# Editing a minibinder against a DUF3558 protein

The target is a DUF3558 domain-containing protein from Pseudonocardiaceae.

Target sequence: MPRRSTASHTTSAVIAAAAAGLILSACGTDPEQGQASPDNGGAPSAPASAPAESSAANGNGEAPRVPDPIDVAPLDENPCAVLSDAQVRDRNFEPGEARVQQGTPECLYEYTDGSGSRVAFVQVPDFTNGLDDVYARKDAVALFEPTQVAGHPAVITSNYSDDRDEGYCDLQVGLADNYVMSVMVQVGEDSDDYPRGCEVAEAVAGDMIETLGGGA

Starting binder sequence: MTLEDLVEEMKKIFNLSPEEVKELAEALEKLKKKDPEKLHRIQKAVENIAPFMGQEEKKEFYKEIFKEIKK

A model of the two together, with the target as the first chain:
């Protein structure tokens, strides 16, 4: 006779409202020591090899160049110009909320399904170096995964932990060599999309590139 | 992201005085030494949740974080 064993009790402390990354530094005990070694070759595969070192292969913060820079001027007047109304409806989002917080323009979309899922398009403060600034932090972040969206270089990043299994994603997309859009997604547990936050982020980033790059 | 970036963000949201900024920075340093796992959970919540909040939600969120930082 098998036994009944039921784990009950999942207590999530709900920080019912909660807080922003102050840092004078460090996380708990993750002694991934910094400057860890620069790779000096010798590693055969995998990840260490930069594949084609013709232009930004190594060295300091050298992201791939953006091949087809996007005109971001429409975002100056409306941060929610990132998606068309049809794209918003097709994704089952409520209408976007455009805002500027601490000098950072952004557009926030909520899902219509009541799950609490959200997508934010956040313009990263501009030190004029685009994805090079993201690459310069490669050794200081807990997650750094280069990728592409619709031919644009992009990076999935997270400063403190890799939380993709919890529906979170921050996909930083190079729209020009001096311009990054952070596409941030949190998919709630009750959404049919859970926990696929990065798939959502890549899809809506592709929509953004279509709208800004193809819409004239 | 630095601790200074967070302090600056909270300064703007709450219009903190210079003295309050200094107290916040000191409280964060004490928390880092006293309970680094709690600081990590705060940083994670800030990174993963706060960007999606509207201004009023964010204010309430940071009020709760203030309480957690100070104990």
């Amino acid at each position: 006779m098998p036994r009944r064993s039921t784990a009950s009790h999942t207590t999530s402390a709900v920080i019912a409202a909660a807080a922003a990354g102050l840092i004078l530094s460090a996380c708990g005990t993750d002694p991934e020591q910094g400057q860890a070694s620069p790779d000096n070759g010798g590693a055969p595969s995998a990840p260490a090899s930069a594949p084609a070192e013709s232009s930004a292969a190594n060295g300091n913060g050298e992201a791939p160049r953006v091949p087809d820079p996007i005109d971001v001027a429409p975002l100056d007047e409306n941060p929610c110009a990132v998606l068309s109304d049809a794209q918003v409806r097709d994704r089952n989002f409520e209408p976007g909320e455009a805002r500027v917080q601490q000098g950072t323009p952004e557009c926030l979309y909520e899902y219509t399904d009541g799950s609490g899922s959200r997508v934010a398009f956040v313009q990263v403060p501009d030190f004029t170096n685009g994805l090079d600034d993201v690459y310069a932090r490669k050794d200081a972040v807990a997650l750094f995964e280069p990728t592409q969206v619709a031919g644009h270089p992009a990076v999935i990043t997270s400063n403190y932990s890799d939380d993709r299994d919890e529906g979170y994603c921050d996909l930083q997309v190079g729209l020009a060599d001096n311009y990054v859009m952070s596409v941030m997604v949190q998919v709630g547990e009750d959404s049919d999309d859970y926990p696929r936050g990065c798939e959502v982020a890549e899809a809506v980033a592709g929509d953004m590139i279509e709208t800004l790059g193809g819409g004239a | 992201m630095t601790l200074e970036d967070l302090v600056e963000e909270m300064k703007k949201i709450f219009n903190l005085s210079p003295e309050e900024v200094k107290e916040l920075a000191e409280a964060l340093e004490k928390l880092k030494k006293k309970d680094p796992e709690k600081l990590h959970r705060i940083q994670k919540a800030v990174e993963n949740i706060a960007p999606f909040m509207g201004q009023e939600e964010k204010k309430e969120f940071y009020k709760e974080i203030f309480k957690e930082i100070k104990k």

All structures and outcomes here are computed by a structure prediction model rather than measured, so real binding may differ.

## Round 1

What happens when the starting design receives K32->G in helix 2?

Prediction: Predicted binding is essentially unchanged, and the starting design remains the current lead. Neither lysine nor glycine makes a lasting contact with the target here, which may be why the side chain is dispensable. The binder does settle in a different orientation, a change the contacts at this position do not explain.

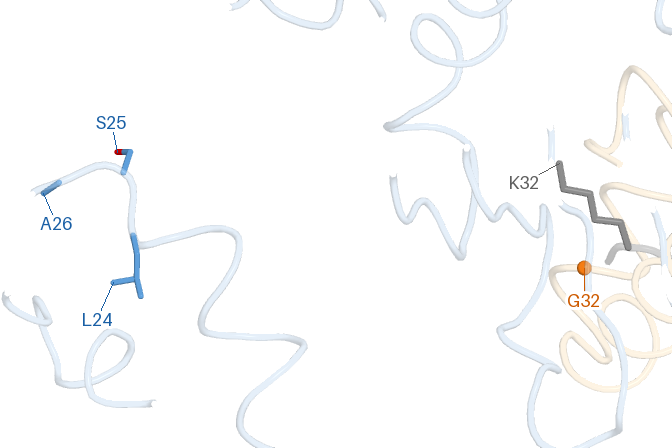
Binder edit K32->G near target L24, S25 and A26, with the old side chain in gray, the new residue in orange and target residues in blue. Throughout, dashed lines are the polar contacts of just the one model drawn; only those that persist from model to model count as bonds in the text.

## Round 2

How does the binder fare with P51->A + E57->D, in helices 3 and 4?

Prediction: The pair is disfavored by the calculation and is dropped. In the current lead, binder P51 rests against target M184, while binder E57 has no regular partner. The variant cannot be placed reliably on the target. Losing the fit between the proline ring and the nonpolar methionine is a plausible cause, but aspartate also suits a helix less well than glutamate, and the two effects cannot be separated.

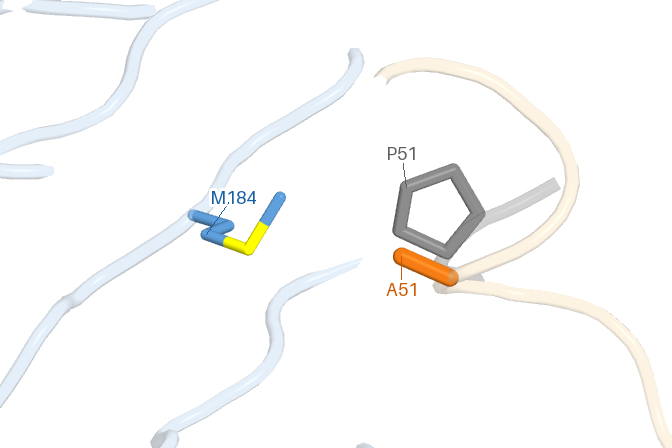
Binder edit P51->A beside target M184.

## Round 3

What does M53->Y do in the loop between binder helices 3 and 4?

Prediction: The variant is predicted to bind worse, so methionine stays. Binder M53 hydrogen-bonds to target R99 through its backbone, which tyrosine could in principle also do. Yet the model no longer finds a dependable binding arrangement. A rigid ring may fit this loop less easily than a flexible chain, though the backbone contact alone does not explain the result.

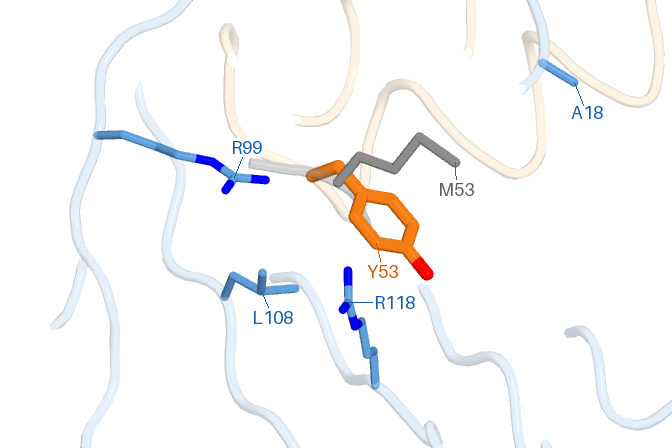
Binder edit M53->Y, overlaid on the current lead's pose, near target R99, L108 and R118.

## Round 4

What follows from K32->Y + F52->V, in binder helices 2 and 3?

Prediction: The modelled interface deteriorates sharply, and neither edit is kept. Binder F52 nestles among target L108, R118, A120, M184, V185 and Q186, and its backbone hydrogen-bonds to R118. With both edits, the binder's placement becomes uncertain. Valine is probably too small to fill the space the ring occupies. Binder K32 has no stable contact to lose, although a contribution from its replacement cannot be excluded.

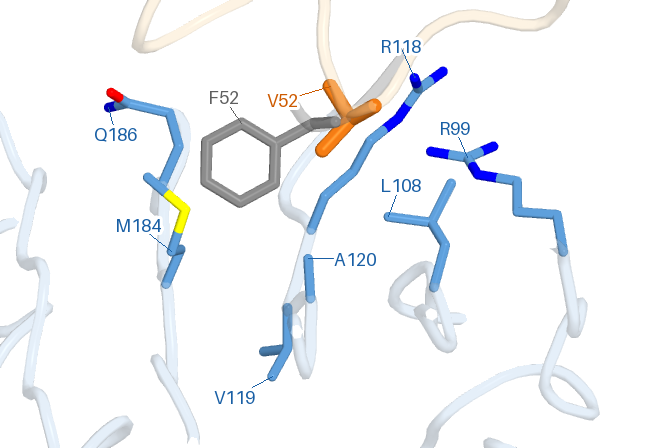
Binder edit F52->V, overlaid on the current lead's pose, among target L108, R118, A120, M184 and Q186.

## Round 5

How does the calculation treat F61->S + I65->V, both in binder helix 4?

Prediction: Predicted binding is reduced, and the current lead stands. Binder F61 lies against target A19, whereas binder I65 has no consistent contact. The variant has no well-defined position on the target. Exchanging a large aromatic ring for a small polar group could cost packing against the target or within the binder, but this pair does not isolate either edit.

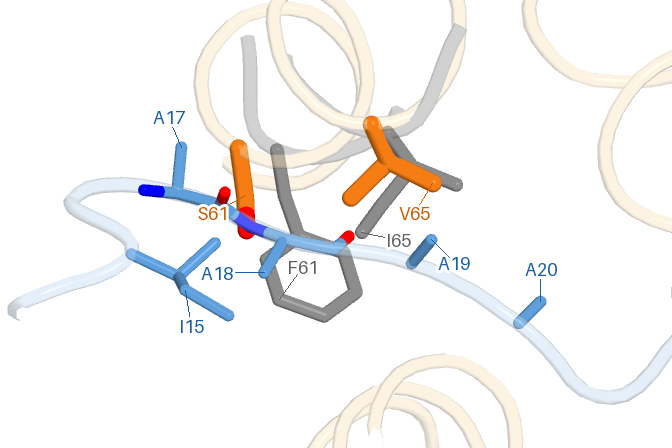
Binder edits F61->S + I65->V, overlaid on the current lead's pose, near target I15 and A17 to A20.

## Round 6

What is the effect of G54->S + F61->M, in the loop before binder helix 4 and in the helix itself?

Prediction: This combination is predicted to be damaging and is set aside. Before the edits, binder G54 only grazes target R99 and binder F61 meets target A19. Afterward, the model cannot dock the binder with confidence. As in round 5, the phenylalanine is gone, suggesting that its ring matters in the starting design, though a second edit again clouds the comparison.

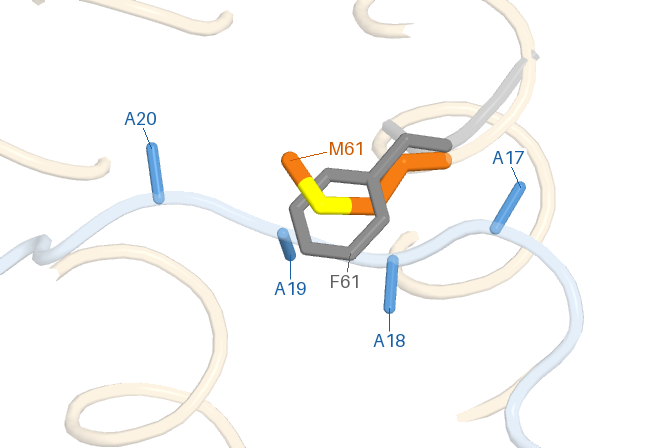
Binder edit F61->M, overlaid on the current lead's pose, beside target A17 to A20.

## Round 7

What happens with F52->Y alone, which adds a hydroxyl to the ring in binder helix 3?

Prediction: Predicted binding is greatly reduced, so phenylalanine is retained. Its seat among target L108, A120, M184 and their neighbors gives way to an uncertain placement of the whole binder. The hydroxyl may be crowded, or buried without a hydrogen-bond partner. Together with round 4, this suggests a pocket selective for both size and a nonpolar ring tip.

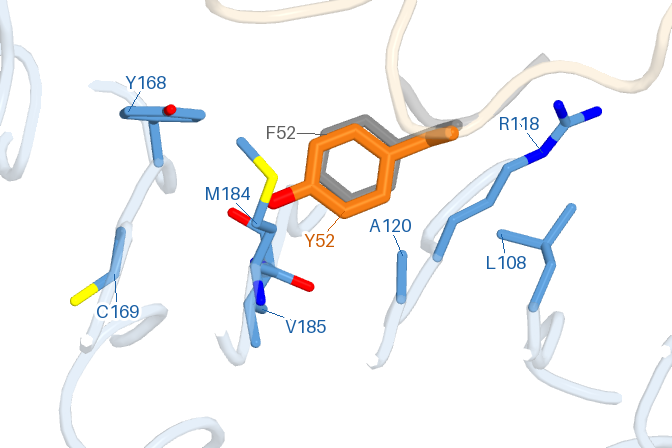
Binder edit F52->Y, overlaid on the current lead's pose, among target L108, R118, A120, Y168 and M184.

## Round 8

How does G54->S + I65->V, pairing a loop edit with one in binder helix 4, turn out?

Prediction: The modelled interface improves greatly, and this variant becomes the current lead. Binder S54 brushes target Q101 as well as R99, and binder V65 makes a nonpolar contact with target I23 that isoleucine lacked. The binder also shifts. Its M1 now lies against target A140 with a backbone-to-backbone hydrogen bond, and its L6 reaches target Y160, while its H40 leaves that ring.

The benefit may come from this broader reseating, and neither edit can take sole credit. Each appears earlier in a disfavored pair that replaces binder F61, which strengthens the suspicion that losing F61 hurts those variants.

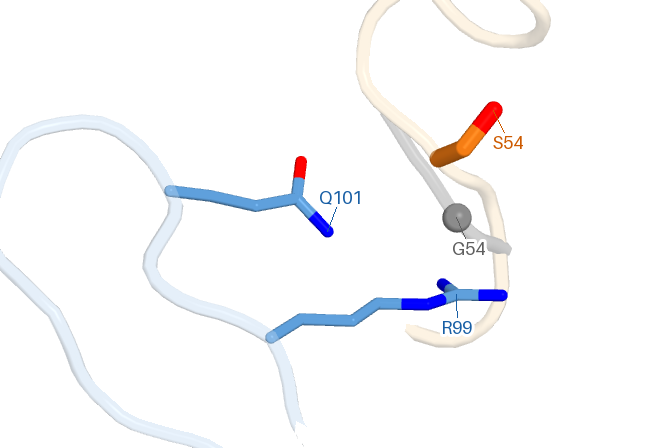
Binder edit G54->S near target R99 and Q101, with the previous binder overlaid on the new pose.

## Round 9

What does the charge reversal R41->E do in binder helix 3?

Prediction: The calculation strongly disfavors it, and arginine stays. Binder R41 lies against target A26 and D30, whereas glutamate holds no lasting contact. As the binder shifts, its M1 loses packing with target A140, and its L6 and E9 lose their packing and hydrogen bond, respectively, with target Y160. A hydrogen bond gained between binder E47 and target S158 does not compensate. Repulsion between the new glutamate and target D30 may set off these changes.

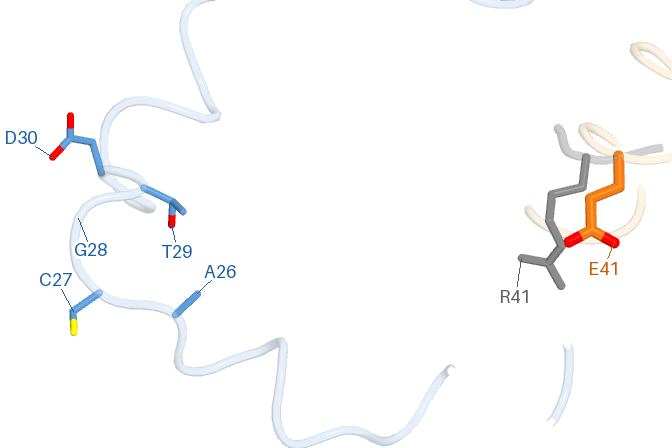
Binder edit R41->E beside the target stretch from A26 to D30.

## Round 10

How does the interface respond to L6->F in binder helix 1?

Prediction: The variant is predicted to bind better and takes over as the current lead, carrying G54->S + I65->V with it. Both leucine and phenylalanine lean on target Y160, but an aromatic ring probably offers the tyrosine a broader, flatter surface. In the adjusted pose, binder E47 hydrogen-bonds to target S158 and binder F52 reaches target V119. Binder A45 parts from target I23, and the E47 backbone loses its bond to target Y168.

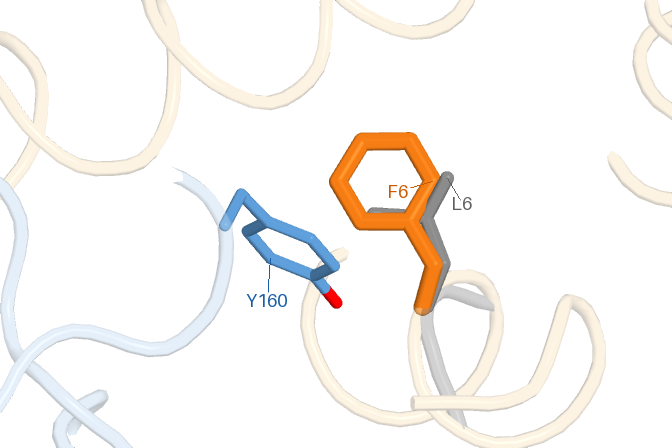
Binder edit L6->F beside target Y160, with the previous binder overlaid on the new pose.

## Round 11

What comes of P51->L in binder helix 3?

Prediction: Predicted binding is reduced, so proline remains. Leucine still touches target M184, and the shifted binder even gains backbone hydrogen bonds from its F52 and Q55 to target R99 and Q101, plus contact between its F61 and target A19. These contacts do not explain the decline. Since alanine also belongs to a disfavored variant in round 2, proline's constraint on the backbone may be what matters.

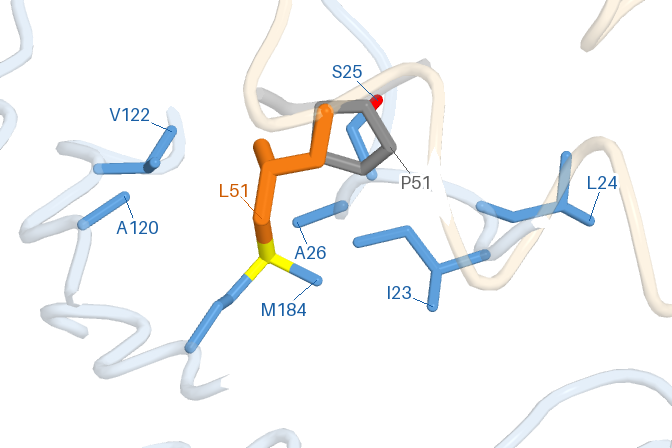
Binder edit P51->L near target I23, A120, V122 and M184.

## Round 12

What is the result of D5->Y + F6->V, side by side in binder helix 1?

Prediction: The modelled interface deteriorates, and the pair is discarded. Binder Y5 meets target N159 and Y160, where aspartate had no regular contact. Binder V6 still touches Y160 and adds a backbone hydrogen bond to it, but the binder sits in a different orientation. Losing the phenylalanine ring may outweigh the new contacts, although either edit could be responsible.

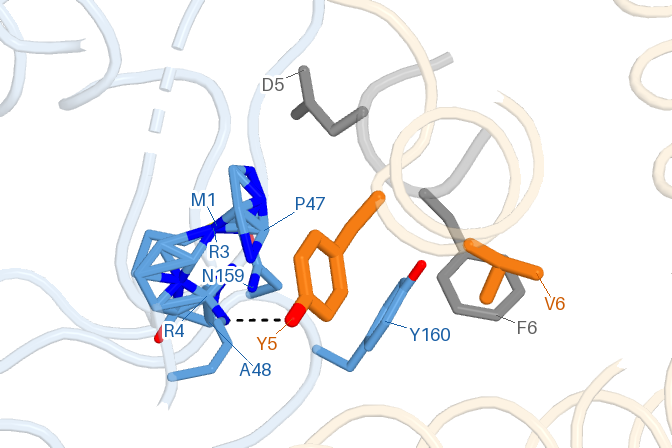
Binder edits D5->Y + F6->V near target N159 and Y160, with the previous binder overlaid on the new pose.

## Round 13

How does F6->I, on its own in binder helix 1, compare with the current lead?

Prediction: It is predicted to be severely damaging and is not kept. Isoleucine only skims target Y160, against which phenylalanine rests. Binder M1 loses its packing with target A140, binder K58 loses its hydrogen bond to target Q101, and binder E47 comes close to the like charge of target D163. Isoleucine and valine both branch next to the backbone, so position 6 seems to need shape and reach as well as hydrophobicity.

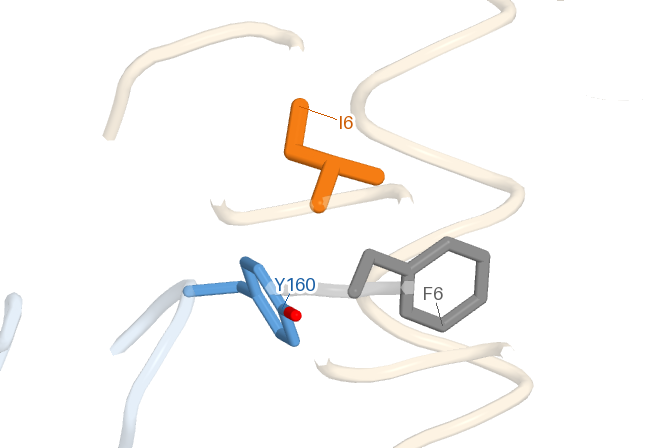
Binder edit F6->I beside target Y160.

## Round 14

What does I13->L, further along binder helix 1, bring?

Prediction: The edit is predicted to be tolerated, without displacing the current lead. Either side chain makes only glancing contact with target Q102, which may explain why branching matters little here. A shift in pose separates binder F52 from target V119 at no evident cost.

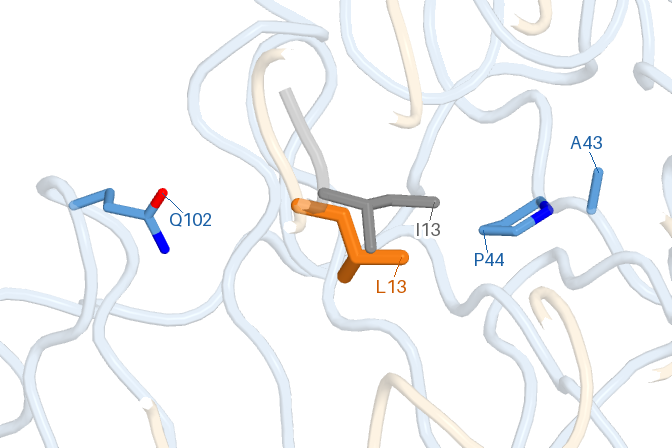
Binder edit I13->L near target A43, P44 and Q102.

## Round 15

How does the binder fare with M1->A + Q43->R, at its N-terminus and in helix 3?

Prediction: This variant is predicted to bind worse, and both edits are dropped. Binder A1 preserves the backbone hydrogen bond to target A140 and contact with target Y160, but lacks methionine's packing against A140 and N159. Binder R43 lies against Y160, as glutamine does. The shorter side chain at position 1 is a plausible cause, though the added charge at position 43 may also contribute.

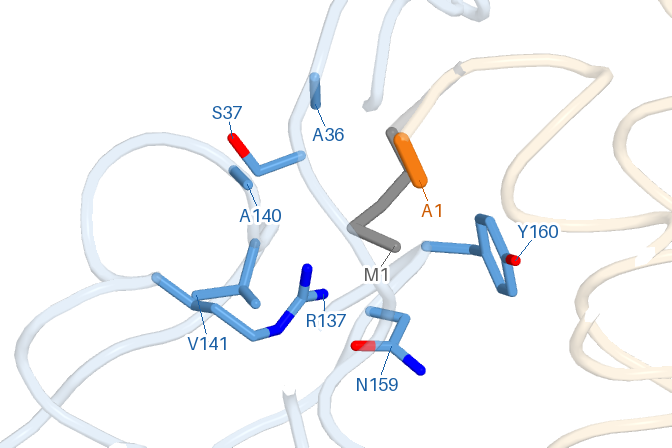
Binder edit M1->A near target R137, A140, V141, N159 and Y160.

## Round 16

What follows from E9->D + R41->K, which preserve the charges in binder helices 1 and 3?

Prediction: Predicted binding is about the same, so the current lead stays. Binder D9 keeps glutamate's hydrogen bond to target Y160 but not the one to N159. Elsewhere, binder E47 gains a bond to the backbone of target S161, and binder M53 meets target I15. Neither arginine nor lysine at binder position 41 now has a persistent partner. Read alongside round 9, this suggests that avoiding negative charge there matters more than any particular arginine contact.

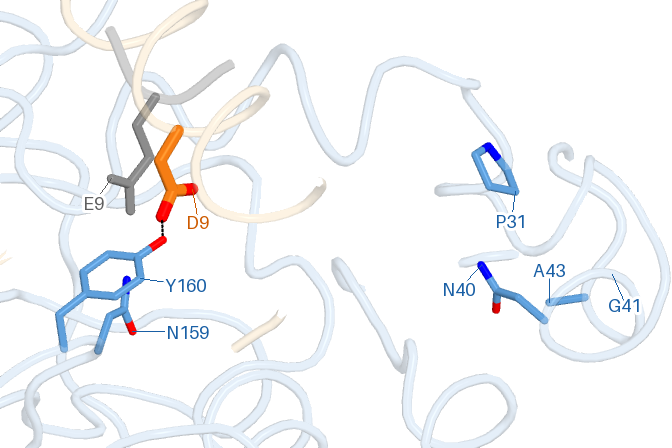
Binder edit E9->D near target N159 and Y160.

## Round 17

What happens when I13->T + I49->H puts polar side chains into binder helices 1 and 3?

Prediction: The calculation neither favors nor disfavors the pair, and it is not carried forward. Binder position 13 still just brushes target Q102, while position 49 trades target I23 for neighboring L22. Binder E47 loses its bond to target S158 but regains the backbone bond to target Y168, and binder F52 picks up target L108. These exchanges may roughly cancel.

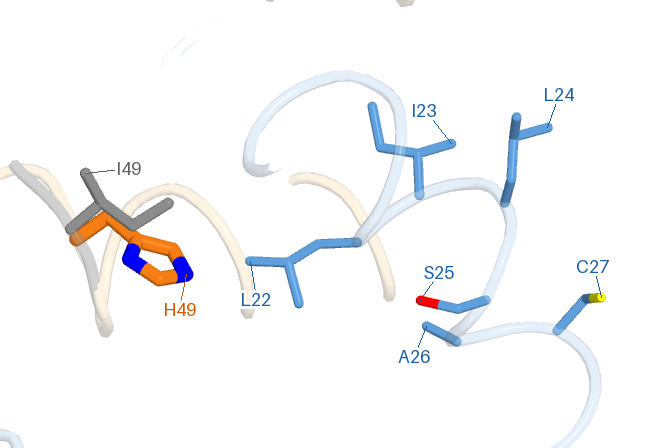
Binder edit I49->H beside the target stretch from L22 to C27.

## Round 18

What is the effect of E8->K + E64->H, in binder helices 1 and 4?

Prediction: Predicted binding is effectively unchanged, and the current lead is retained. Neither position engages the target consistently before or after the edits, though a shift brings binder E57 against target T11. Charge probably matters little at these sites because they lack close target partners.

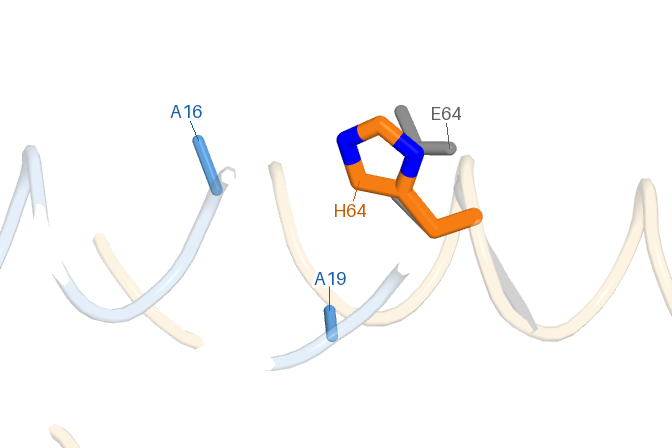
Binder edit E64->H near target A16 and A19, with the previous binder overlaid on the new pose.

## The overall best design

The round 10 variant, carrying L6->F + G54->S + I65->V, ranks best. It is predicted to bind far better than the starting design, and its interface is modelled with confidence.

Final binder sequence: MTLEDFVEEMKKIFNLSPEEVKELAEALEKLKKKDPEKLHRIQKAVENIAPFMSQEEKKEFYKEVFKEIKK

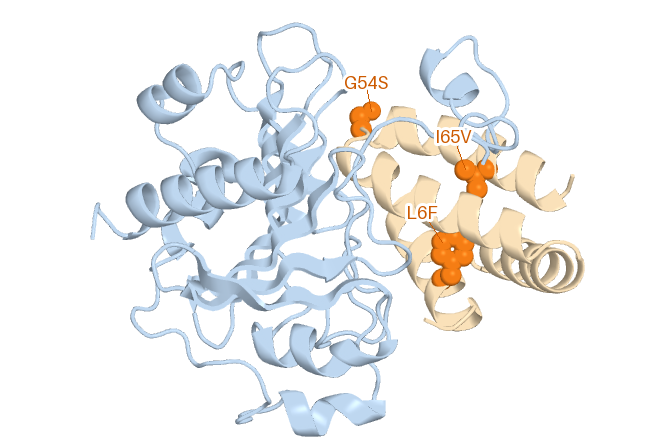
The whole final complex, with the target in pale blue, the binder in pale orange and side chains that differ from the start as orange spheres.

## What this target wants from a binder

The predictions favor phenylalanine at binder positions 52 and 6. F52 fills the pocket around target R118, A120 and M184, with binder P51 beside it. F6 rests on target Y160, as do binder M1, H40 and Q43, and M1 also pairs its backbone with target A140.

Polar contacts accompany this packing, although most are not tested by edits. Binder E9 and E47 hydrogen-bond to the target's S158 to Y160 stretch, binder K44 forms salt bridges with target D163 and E166, and binder N48 bonds to D163. Binder Q55 and K58 bond to target Q102 and Q101.

The calculation favors binder S54 and V65 as a pair, with F61 retained. It disfavors tyrosine at 52 or 53, isoleucine at 6, leucine at 51 and glutamate at 41. Paired edits also caution against valine at 6 or 52 and alanine at 1 or 51. Binder positions 8, 13, 49 and 64 appear more accommodating, at least for the substitutions tried.